The target is a DUF2187 domain-containing protein from Lapidilactobacillus: MEITAIKIGDQFKCQVKEDMDYHFTGEVEKIYEHAVLLHIIEHDARDNENVYELNNRIVVNCKQLSAIA

The starting binder is a nanobody, numbered sequentially along its chain: QVQLVESGGGLVQAGGSLRLSCAASGRTFSHYVMGWFRQAPGKEREFVAAIRLRDGSTYYADSVKGRFTISRDNAKNTVYLQMNSLKPEDTAVYYCAAALALTDLEYFGEIVEYWGQGTQVTVSS

A model of the two together, with the target as the first chain:
């Protein structure tokens, strides 16, 4: 997804294997030039420790954000 | 409070080596990228190297590849920059930096959350 198509408050279902073991839903909190900061609003309970260590935040490259159900 | 504290800078002859350290404290850094930037007098701050603390993957600026090695000690929340075959062009203030991890480390600089105070490296000819 192009960075110009993203706005604060947009929600994405994401897979970021480097930091999370399962899919999660993130809400855009900040927009960078090539990435977004997401607040993690829903996640698998098996990721509880990862989410705690992340303080409910994760940065994702905008090109990896697609509306895939 | 989060702190990044650099050490290991100094004066060295061309062809010599130095090892920089950056100790991080004040939060959990397991999902962070840490790395180094440098700024020479009259120039813009430039990326040097980064390491993802979770898996140890690394990314280097072309100007330092083969000469500099970034490494980590997660037990100490510390990253190191081993600088070998130093050149006068490596003279700069070196800054430690940290950000939440991103899959493409080349964009690390735009998302930096914490900066250290800087340590001077001077390479004499």
């Amino acid at each position: 997804m192009e960075i110009t198509a993203i706005k604060i408050g947009d929600q994405f279902k994401c897979q970021v294997k480097e930091d999370m073991d399962y899919h999660f839903t993130g809400e855009v909190e900040k927009i960078y030039e090539h990435a977004v900061l997401l607040h993690i609003i829903e996640h698998d309970a098996r990721d509880n420790e990862n989410v705690y260590e992340l303080n409910n935040r994760i940065v994702v490259n905008c090109k990896q954000l697609s509306a895939i159900a | 409070q989060v702190q990044l504290v650099e050490s290991g800078g100094g004066l060295v002859q061309a062809g010599g080596s130095l090892r920089l350290s950056c100790a991080a404290s004040g939060r959990t850094f397991s999902h962070y990228v840490m790395g180094w930037f440098r700024q020479a007098p009259g120039k813009e701050r430039e990326f040097v190297a980064a390491i993802r603390l979770r898996d140890g993957s690394t990314y280097y600026a072309d100007s330092v590849k083969g000469r500099f090695t970034i490494s980590r000690d997660n037990a100490k929340n510390t990253v190191y920059l081993q600088m070998n075959s130093l050149k006068p062009e490596d003279t700069a203030v070196y800054y430690c930096a940290a950000a939440l991890a991103l899959t493409d480390l080349e964009y690390f600089g735009e998302i930096v959350e914490y900066w250290g105070q800087g340590t001077q490296v001077t390479v004499s000819s």

All structures here, and all gains, losses and ties in binding, are computed rather than measured.

## Mutant 1: Tyr107Phe and Ile111Leu

Both mutations are in the binder's CDR3, where Tyr107 rests against target His34 and Ile111 against target Tyr32 and Val59. The mutant is predicted to bind less avidly than the starting design, which remains the reference. Both new side chains keep the same partners, and binder Thr103 gains contact with target Glu18, so the contacts don't explain the drop.

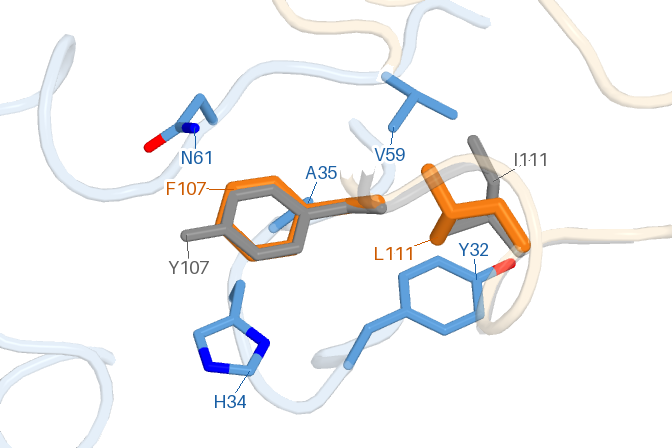
Tyr107Phe and Ile111Leu, with old side chains in gray, new ones in orange and target residues, including Tyr32, His34 and Val59, in blue. In every panel, a dashed line is a polar contact in that particular model; the text goes by what most predictions agree on, which may be fewer bonds.

## Mutant 2: Thr103Asp and Ile111Pro

In CDR3, Thr103 only grazes target Val16, Glu18 and Gln64, while Ile111 covers target Tyr32 and Val59. Following these mutations, the modelled complex shows impaired binding. Asp103 hydrogen-bonds to the target backbone at Val59 and Asn61, and Pro111 retains both partners, but binder Thr28, Leu100 and Leu102 each lose a contact. The new bonds may not repay that lost packing.

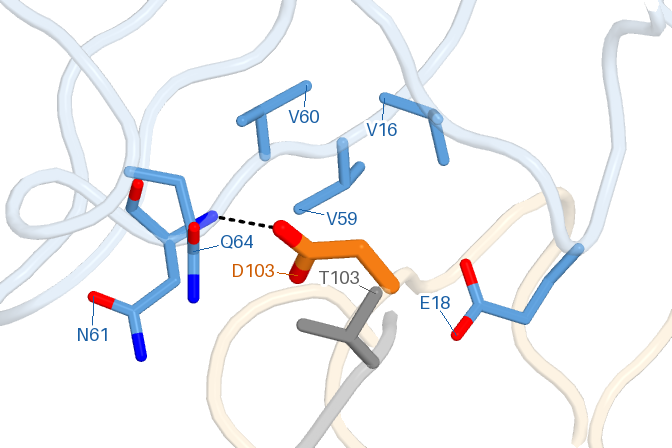
Thr103Asp beside target Val59, Val60 and Asn61.

## Mutant 3: Thr28Arg and Leu100Trp

Thr28 in CDR1 touches target Glu53, and Leu100 in CDR3 lies against target Arg57 and Val59. Predicted binding after these mutations is worse than that of the reference. Arg28 forms a salt bridge with Glu53 and Trp100 additionally reaches target Leu37, but binder Leu102 comes away from target Ala35, Val60 and Asn61. Perhaps the bulky indole displaces the loop, though neither mutation is tested alone.

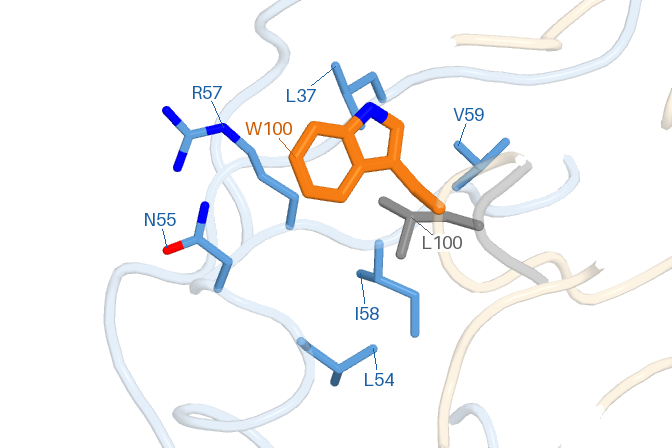
Leu100Trp with target Leu37, Arg57 and Val59.

## Mutant 4: Ser30Tyr

Ser30 in CDR1 hydrogen-bonds to Glu53, on a target helix. Ser30Tyr makes predicted binding weaker. The tyrosine finds no lasting partner, and the binder's neighboring His31 loses its hydrogen bond to target Asn50. Both side chains carry a hydroxyl, but tyrosine probably holds it too far out to meet the carboxylate.

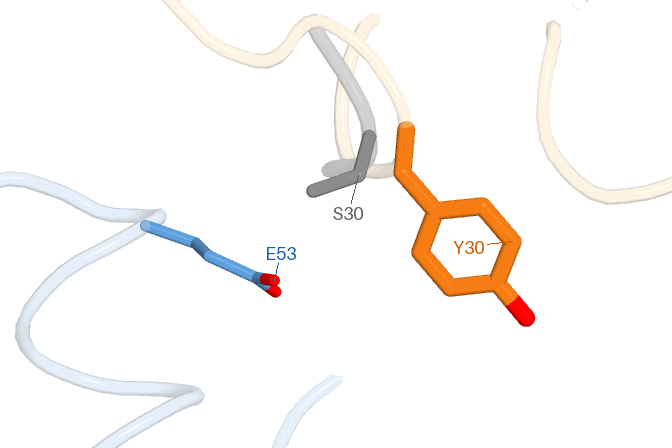
Ser30Tyr next to target Glu53.

## Mutant 5: Tyr107Ile and Glu113Gln

In CDR3, Tyr107 leans on target His34 and Glu113 brushes target Arg57. Carrying these mutations, the modelled complex appears less stable than the reference. Ile107 still meets His34, but Gln113 has no persistent contact. Binder Leu100 gains target Ile58, while binder Leu102 loses target Ala35. The cost could come from removing an aromatic ring, a negative charge near Arg57, or both.

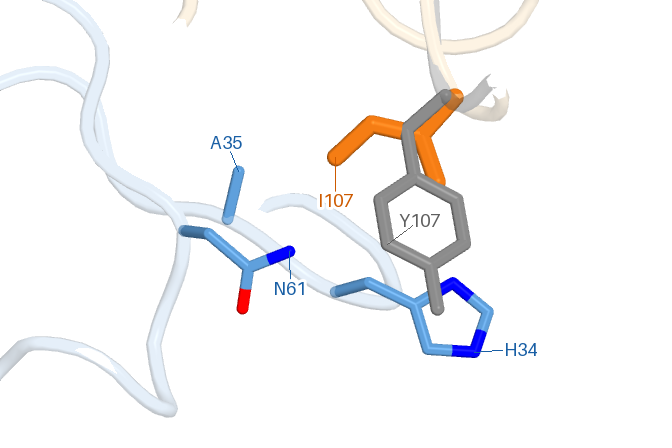
Tyr107Ile with target His34, Ala35 and Asn61.

## Mutant 6: Leu102Gly and Thr103Asn

Leu102 in CDR3 sits on the target's strand residues Ala35, Val59, Val60 and Asn61, while Thr103 skims target Val16, Glu18 and Gln64. This mutant is expected to bind more avidly than the reference, and takes its place.

Gly102 makes only glancing contacts, but Asn103 hydrogen-bonds to target Gln64 and the backbone of Asn61. Binder Asp104 now packs against Ala35 and Asn61, and binder Arg54 against target Asp19. Glycine may let the loop settle so that its neighbors engage, although the credit belongs to the pair.

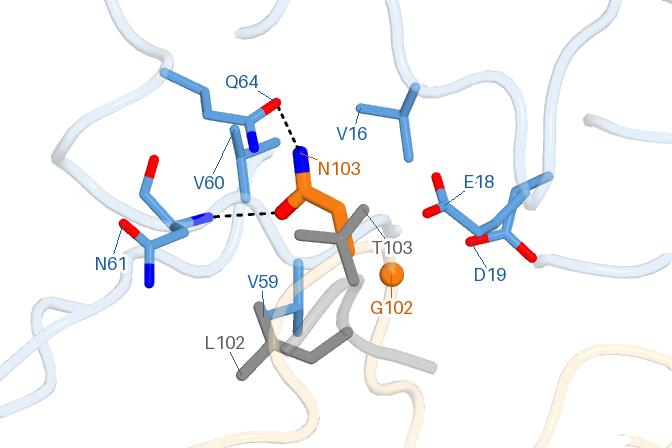
Leu102Gly and Thr103Asn near target Val59, Asn61 and Gln64.

## Mutant 7: Gly102Tyr

The new CDR3 glycine lightly touches target Val16, Glu18, Asp19 and Val59. Following Gly102Tyr, the complex shows impaired binding in the prediction. Tyrosine recovers leucine's former contacts and hydrogen-bonds to target Asn61. However, binder Asn103 loses its bond to that residue's backbone, and binder Asp104 and Arg54 lose some packing. A large side chain here seems to compete with its neighbors.

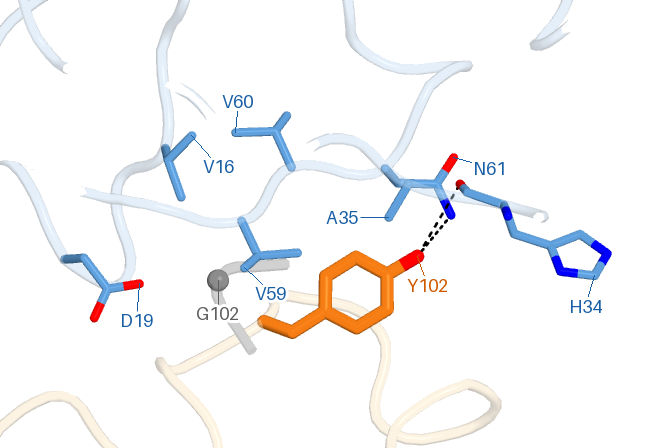
Gly102Tyr among target Ala35, Val59, Val60 and Asn61.

## Mutant 8: Glu110His

Glu110 in CDR3 lies along the target loop of Tyr32, Glu33 and His34, hydrogen-bonding to the backbone of the last two and to the His34 side chain. Computed binding after Glu110His is far worse than that of the reference. The mutant cannot be placed reliably on the target. Histidine probably cannot reproduce the carboxylate's bonds, which seem to outweigh any repulsion from Glu33.

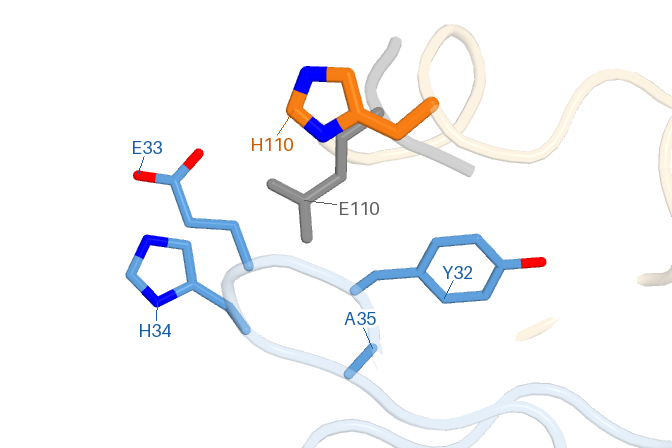
Glu110His at target Tyr32, Glu33 and His34.

## Mutant 9: Ile111Leu

In the current reference, Ile111 of CDR3 packs only against target Tyr32. Ile111Leu makes predicted binding stronger and is carried forward. Leucine reaches both Tyr32 and target Val59, although binder Asn103 loses its bond to target Gln64 and binder Glu110 its packing against target His34. Branching farther from the backbone may suit this hydrophobic patch. The same mutation was part of unfavorable mutant 1, so its benefit may depend on the remodelled loop.

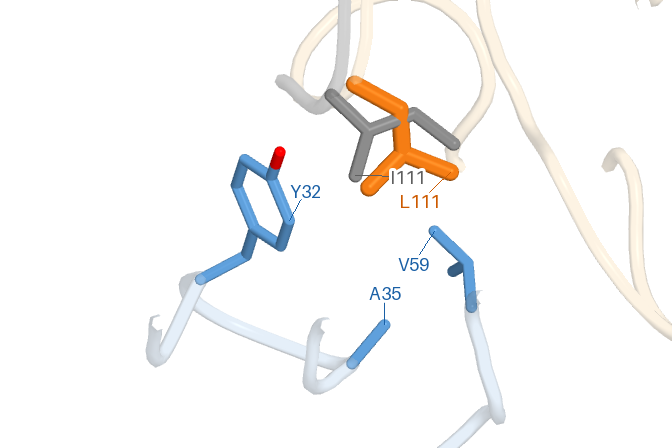
Ile111Leu with target Tyr32, Ala35 and Val59.

## Mutant 10: Arg27Gly and Tyr107Phe

Arg27 in CDR1 sits near the similarly charged target Arg57, and Tyr107 in CDR3 contacts target His34. Carrying both mutations, the modelled complex appears more stable, and this becomes the reference. Gly27 makes no regular contact, Phe107 keeps His34, and binder Glu110 regains its packing there, while binder Asp104 loses packing against target Asn61. Relief of charge repulsion is a plausible reason, but the two effects aren't separated.

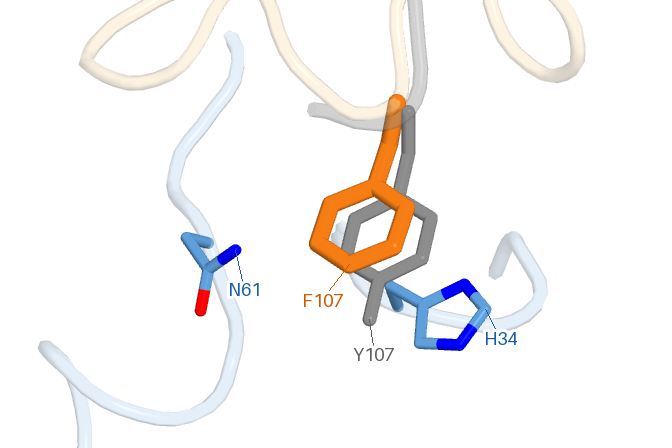
Tyr107Phe beside target His34 and Asn61.

## Mutant 11: Gly102His

Gly102 in CDR3 still just grazes target Val16, Glu18, Asp19 and Val59. The Gly102His mutant is predicted to bind far less avidly than the reference. Histidine packs against Val59 and its neighbors gain contacts, but binder Glu110 loses packing against target Tyr32 and His34. As with tyrosine, bulk here apparently disturbs more valuable interactions elsewhere in CDR3.

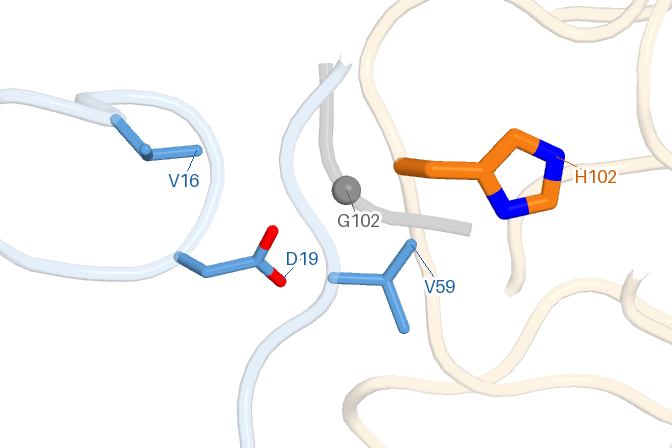
Gly102His near target Val16, Asp19 and Val59.

## Mutant 12: Leu100Ser

Leu100 in CDR3 rests on target Arg57. Following Leu100Ser, the modelled complex shows severely impaired binding. Serine only brushes target Val59. Despite new hydrogen bonds nearby, binder Glu113 loses a salt bridge to Arg57, and binder Asn103 its bond to target Asn61. Leucine may hold the arginine's long side chain in position for that bridge.

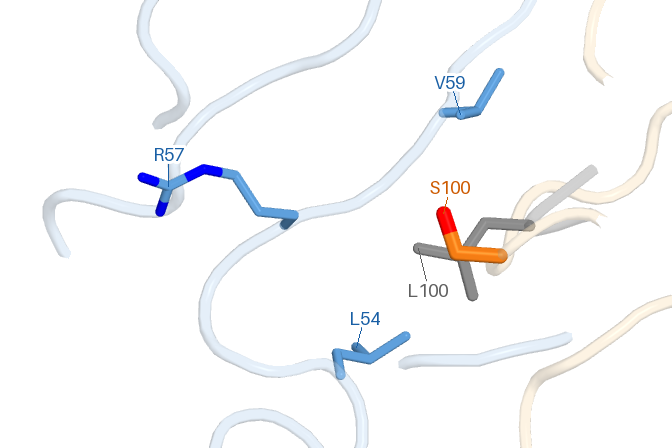
Leu100Ser with target Leu54, Arg57 and Val59.

## Mutant 13: Leu53Met and Val112Ile

Neither Leu53 in CDR2 nor Val112 in CDR3 consistently touches the target. Predicted binding after these mutations is on par with that of the reference, and they are not kept. The replacements also stay off the target, although binder Asn103 picks up contact with target Gln64. Conservative swaps outside the contact surface probably change little.

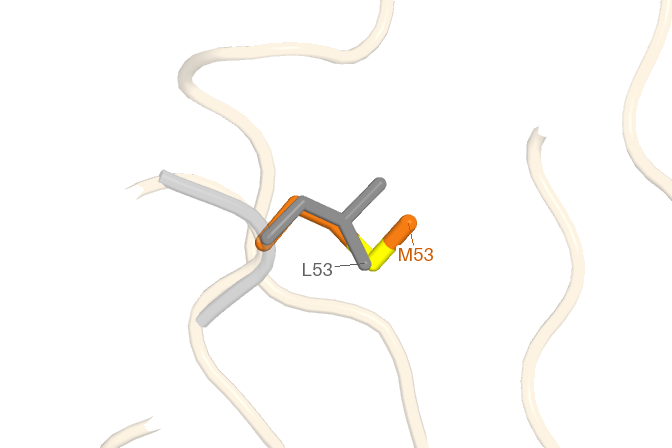
Leu53Met, with no target residue close enough to draw.

## Mutant 14: Glu110Gly and Leu111Tyr

In CDR3, Glu110 grips the target loop from Tyr32 to His34, and Leu111 spans target Tyr32 and Val59. Together these mutations make computed binding much weaker. Tyr111 keeps both partners, but Gly110 retains only a faint contact with Tyr32. Losing the carboxylate's hydrogen bonds is the likely cause, consistent with Glu110His, though tyrosine may contribute.

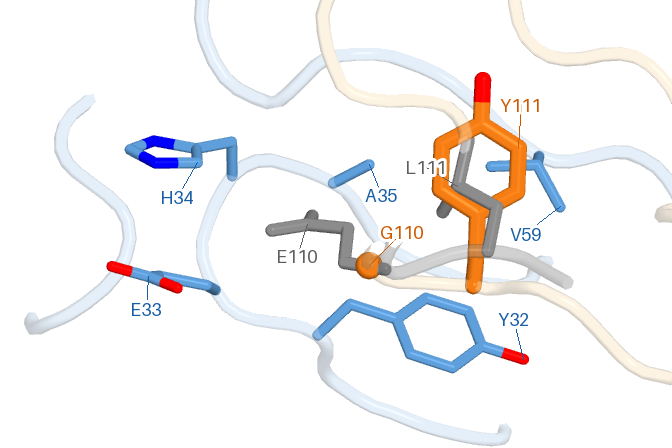
Glu110Gly and Leu111Tyr with target Tyr32, Glu33, His34 and Val59.

## Mutant 15: Thr28Asn and Arg52Ile

Thr28 in CDR1 contacts target Glu53, and Arg52 in CDR2 contacts target Glu18. Carrying these mutations, the predicted complex appears much less stable than the reference. Asn28 hardly reaches Glu53 and Ile52 has no stable partner. Binder Ser30 and His31 each lose a hydrogen bond, and binder Arg54 leaves target Asp19, suggesting that both loops loosen from this acidic surface.

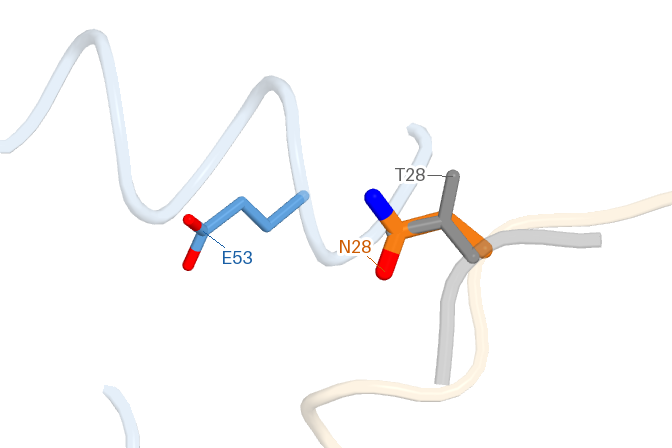
Thr28Asn next to target Glu53.

## Mutant 16: His31Asn and Leu100Trp

His31 in CDR1 hydrogen-bonds to target Asp19, Asn50 and Glu53 and touches target Leu54, while Leu100 in CDR3 meets target Arg57. This mutant is expected to bind far less avidly than the reference. No dependable bound arrangement emerges, so its contacts are unknown. Asparagine may be too short to bridge histidine's partners, but tryptophan, also present in mutant 3, could share the blame.

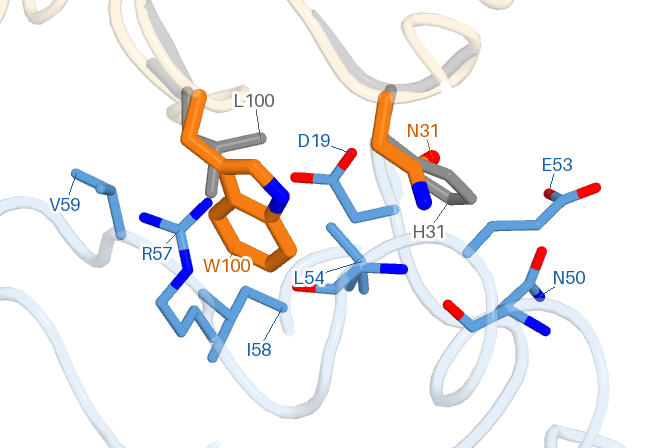
His31Asn and Leu100Trp laid onto the reference's pose, near target Asp19, Asn50, Glu53 and Arg57.

## Mutant 17: Arg54Leu

Arg54 in CDR2 hydrogen-bonds to the target's Glu18 backbone and Asn50, and lies against its Asp19. Arg54Leu makes predicted binding weaker. Leucine manages only a glancing contact with Glu18. A shorter, uncharged side chain without hydrogen-bond donors presumably has little to offer this polar, acidic site.

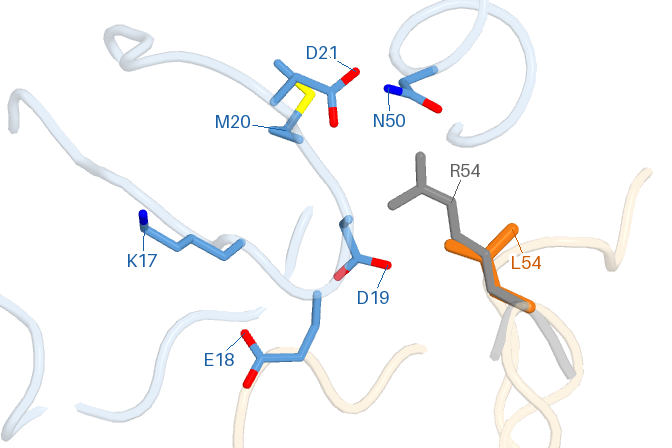
Arg54Leu near target Glu18, Asp19 and Asn50.

## Mutant 18: Asn103Asp and Leu111Val

In CDR3, Asn103 bonds to the backbone of target Asn61, and Leu111 covers target Tyr32 and Val59. Computed binding after these mutations is worse than that of the reference. Asp103 switches to target Gln64, Val111 loses Val59, and binder Glu110 loses Tyr32. The missing backbone bond and valine's shorter reach could both matter.

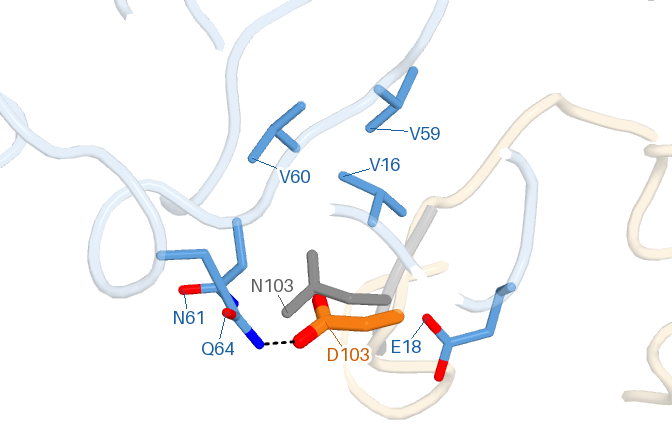
Asn103Asp with target Val60, Asn61 and Gln64.

## What the predictions favor

The best design is mutant 10, which carries Arg27Gly, Leu102Gly, Thr103Asn, Tyr107Phe and Ile111Leu. It is predicted to bind far better than the starting nanobody, with a confidently modelled interface.

Its sequence is: QVQLVESGGGLVQAGGSLRLSCAASGGTFSHYVMGWFRQAPGKEREFVAAIRLRDGSTYYADSVKGRFTISRDNAKNTVYLQMNSLKPEDTAVYYCAAALAGNDLEFFGELVEYWGQGTQVTVSS

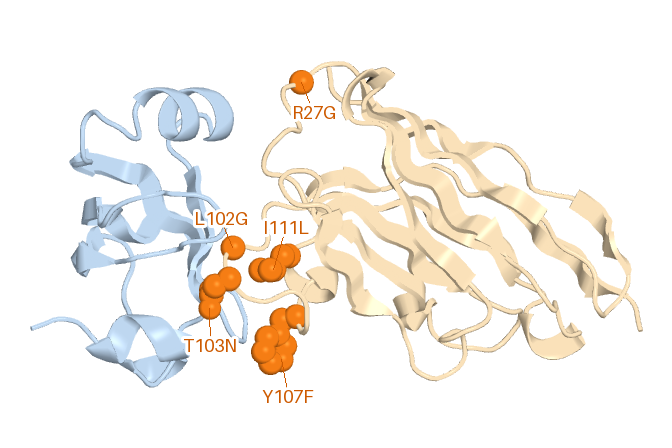
The whole final complex, with the target in pale blue, the binder in pale orange and side chains that differ from the start as orange spheres.

Against the target's largely acidic patch of Glu18, Asp19, Asn50 and Glu53, the predictions favor hydrogen-bond donors and positive charge: the binder's small Thr28 and Ser30, its bridging His31, and its Arg52 and Arg54. Near target Arg57 they favor binder Leu100 and an acidic Glu113, probably with no positive charge at position 27.

Elsewhere in CDR3, they favor glycine at 102 together with asparagine at 103 to reach the target backbone. The target's Tyr32 to His34 loop is best served by an aromatic ring at binder position 107, glutamate at 110 and, in this version of CDR3, leucine at 111 reaching across to target Val59.

They argue against replacing binder Glu110 or Arg54, shrinking Leu100 to serine, or adding bulk at 30 or 102. Judge each mutation by what its neighbors lose as well as by what it gains, since extra local contacts often accompany weaker predicted binding here.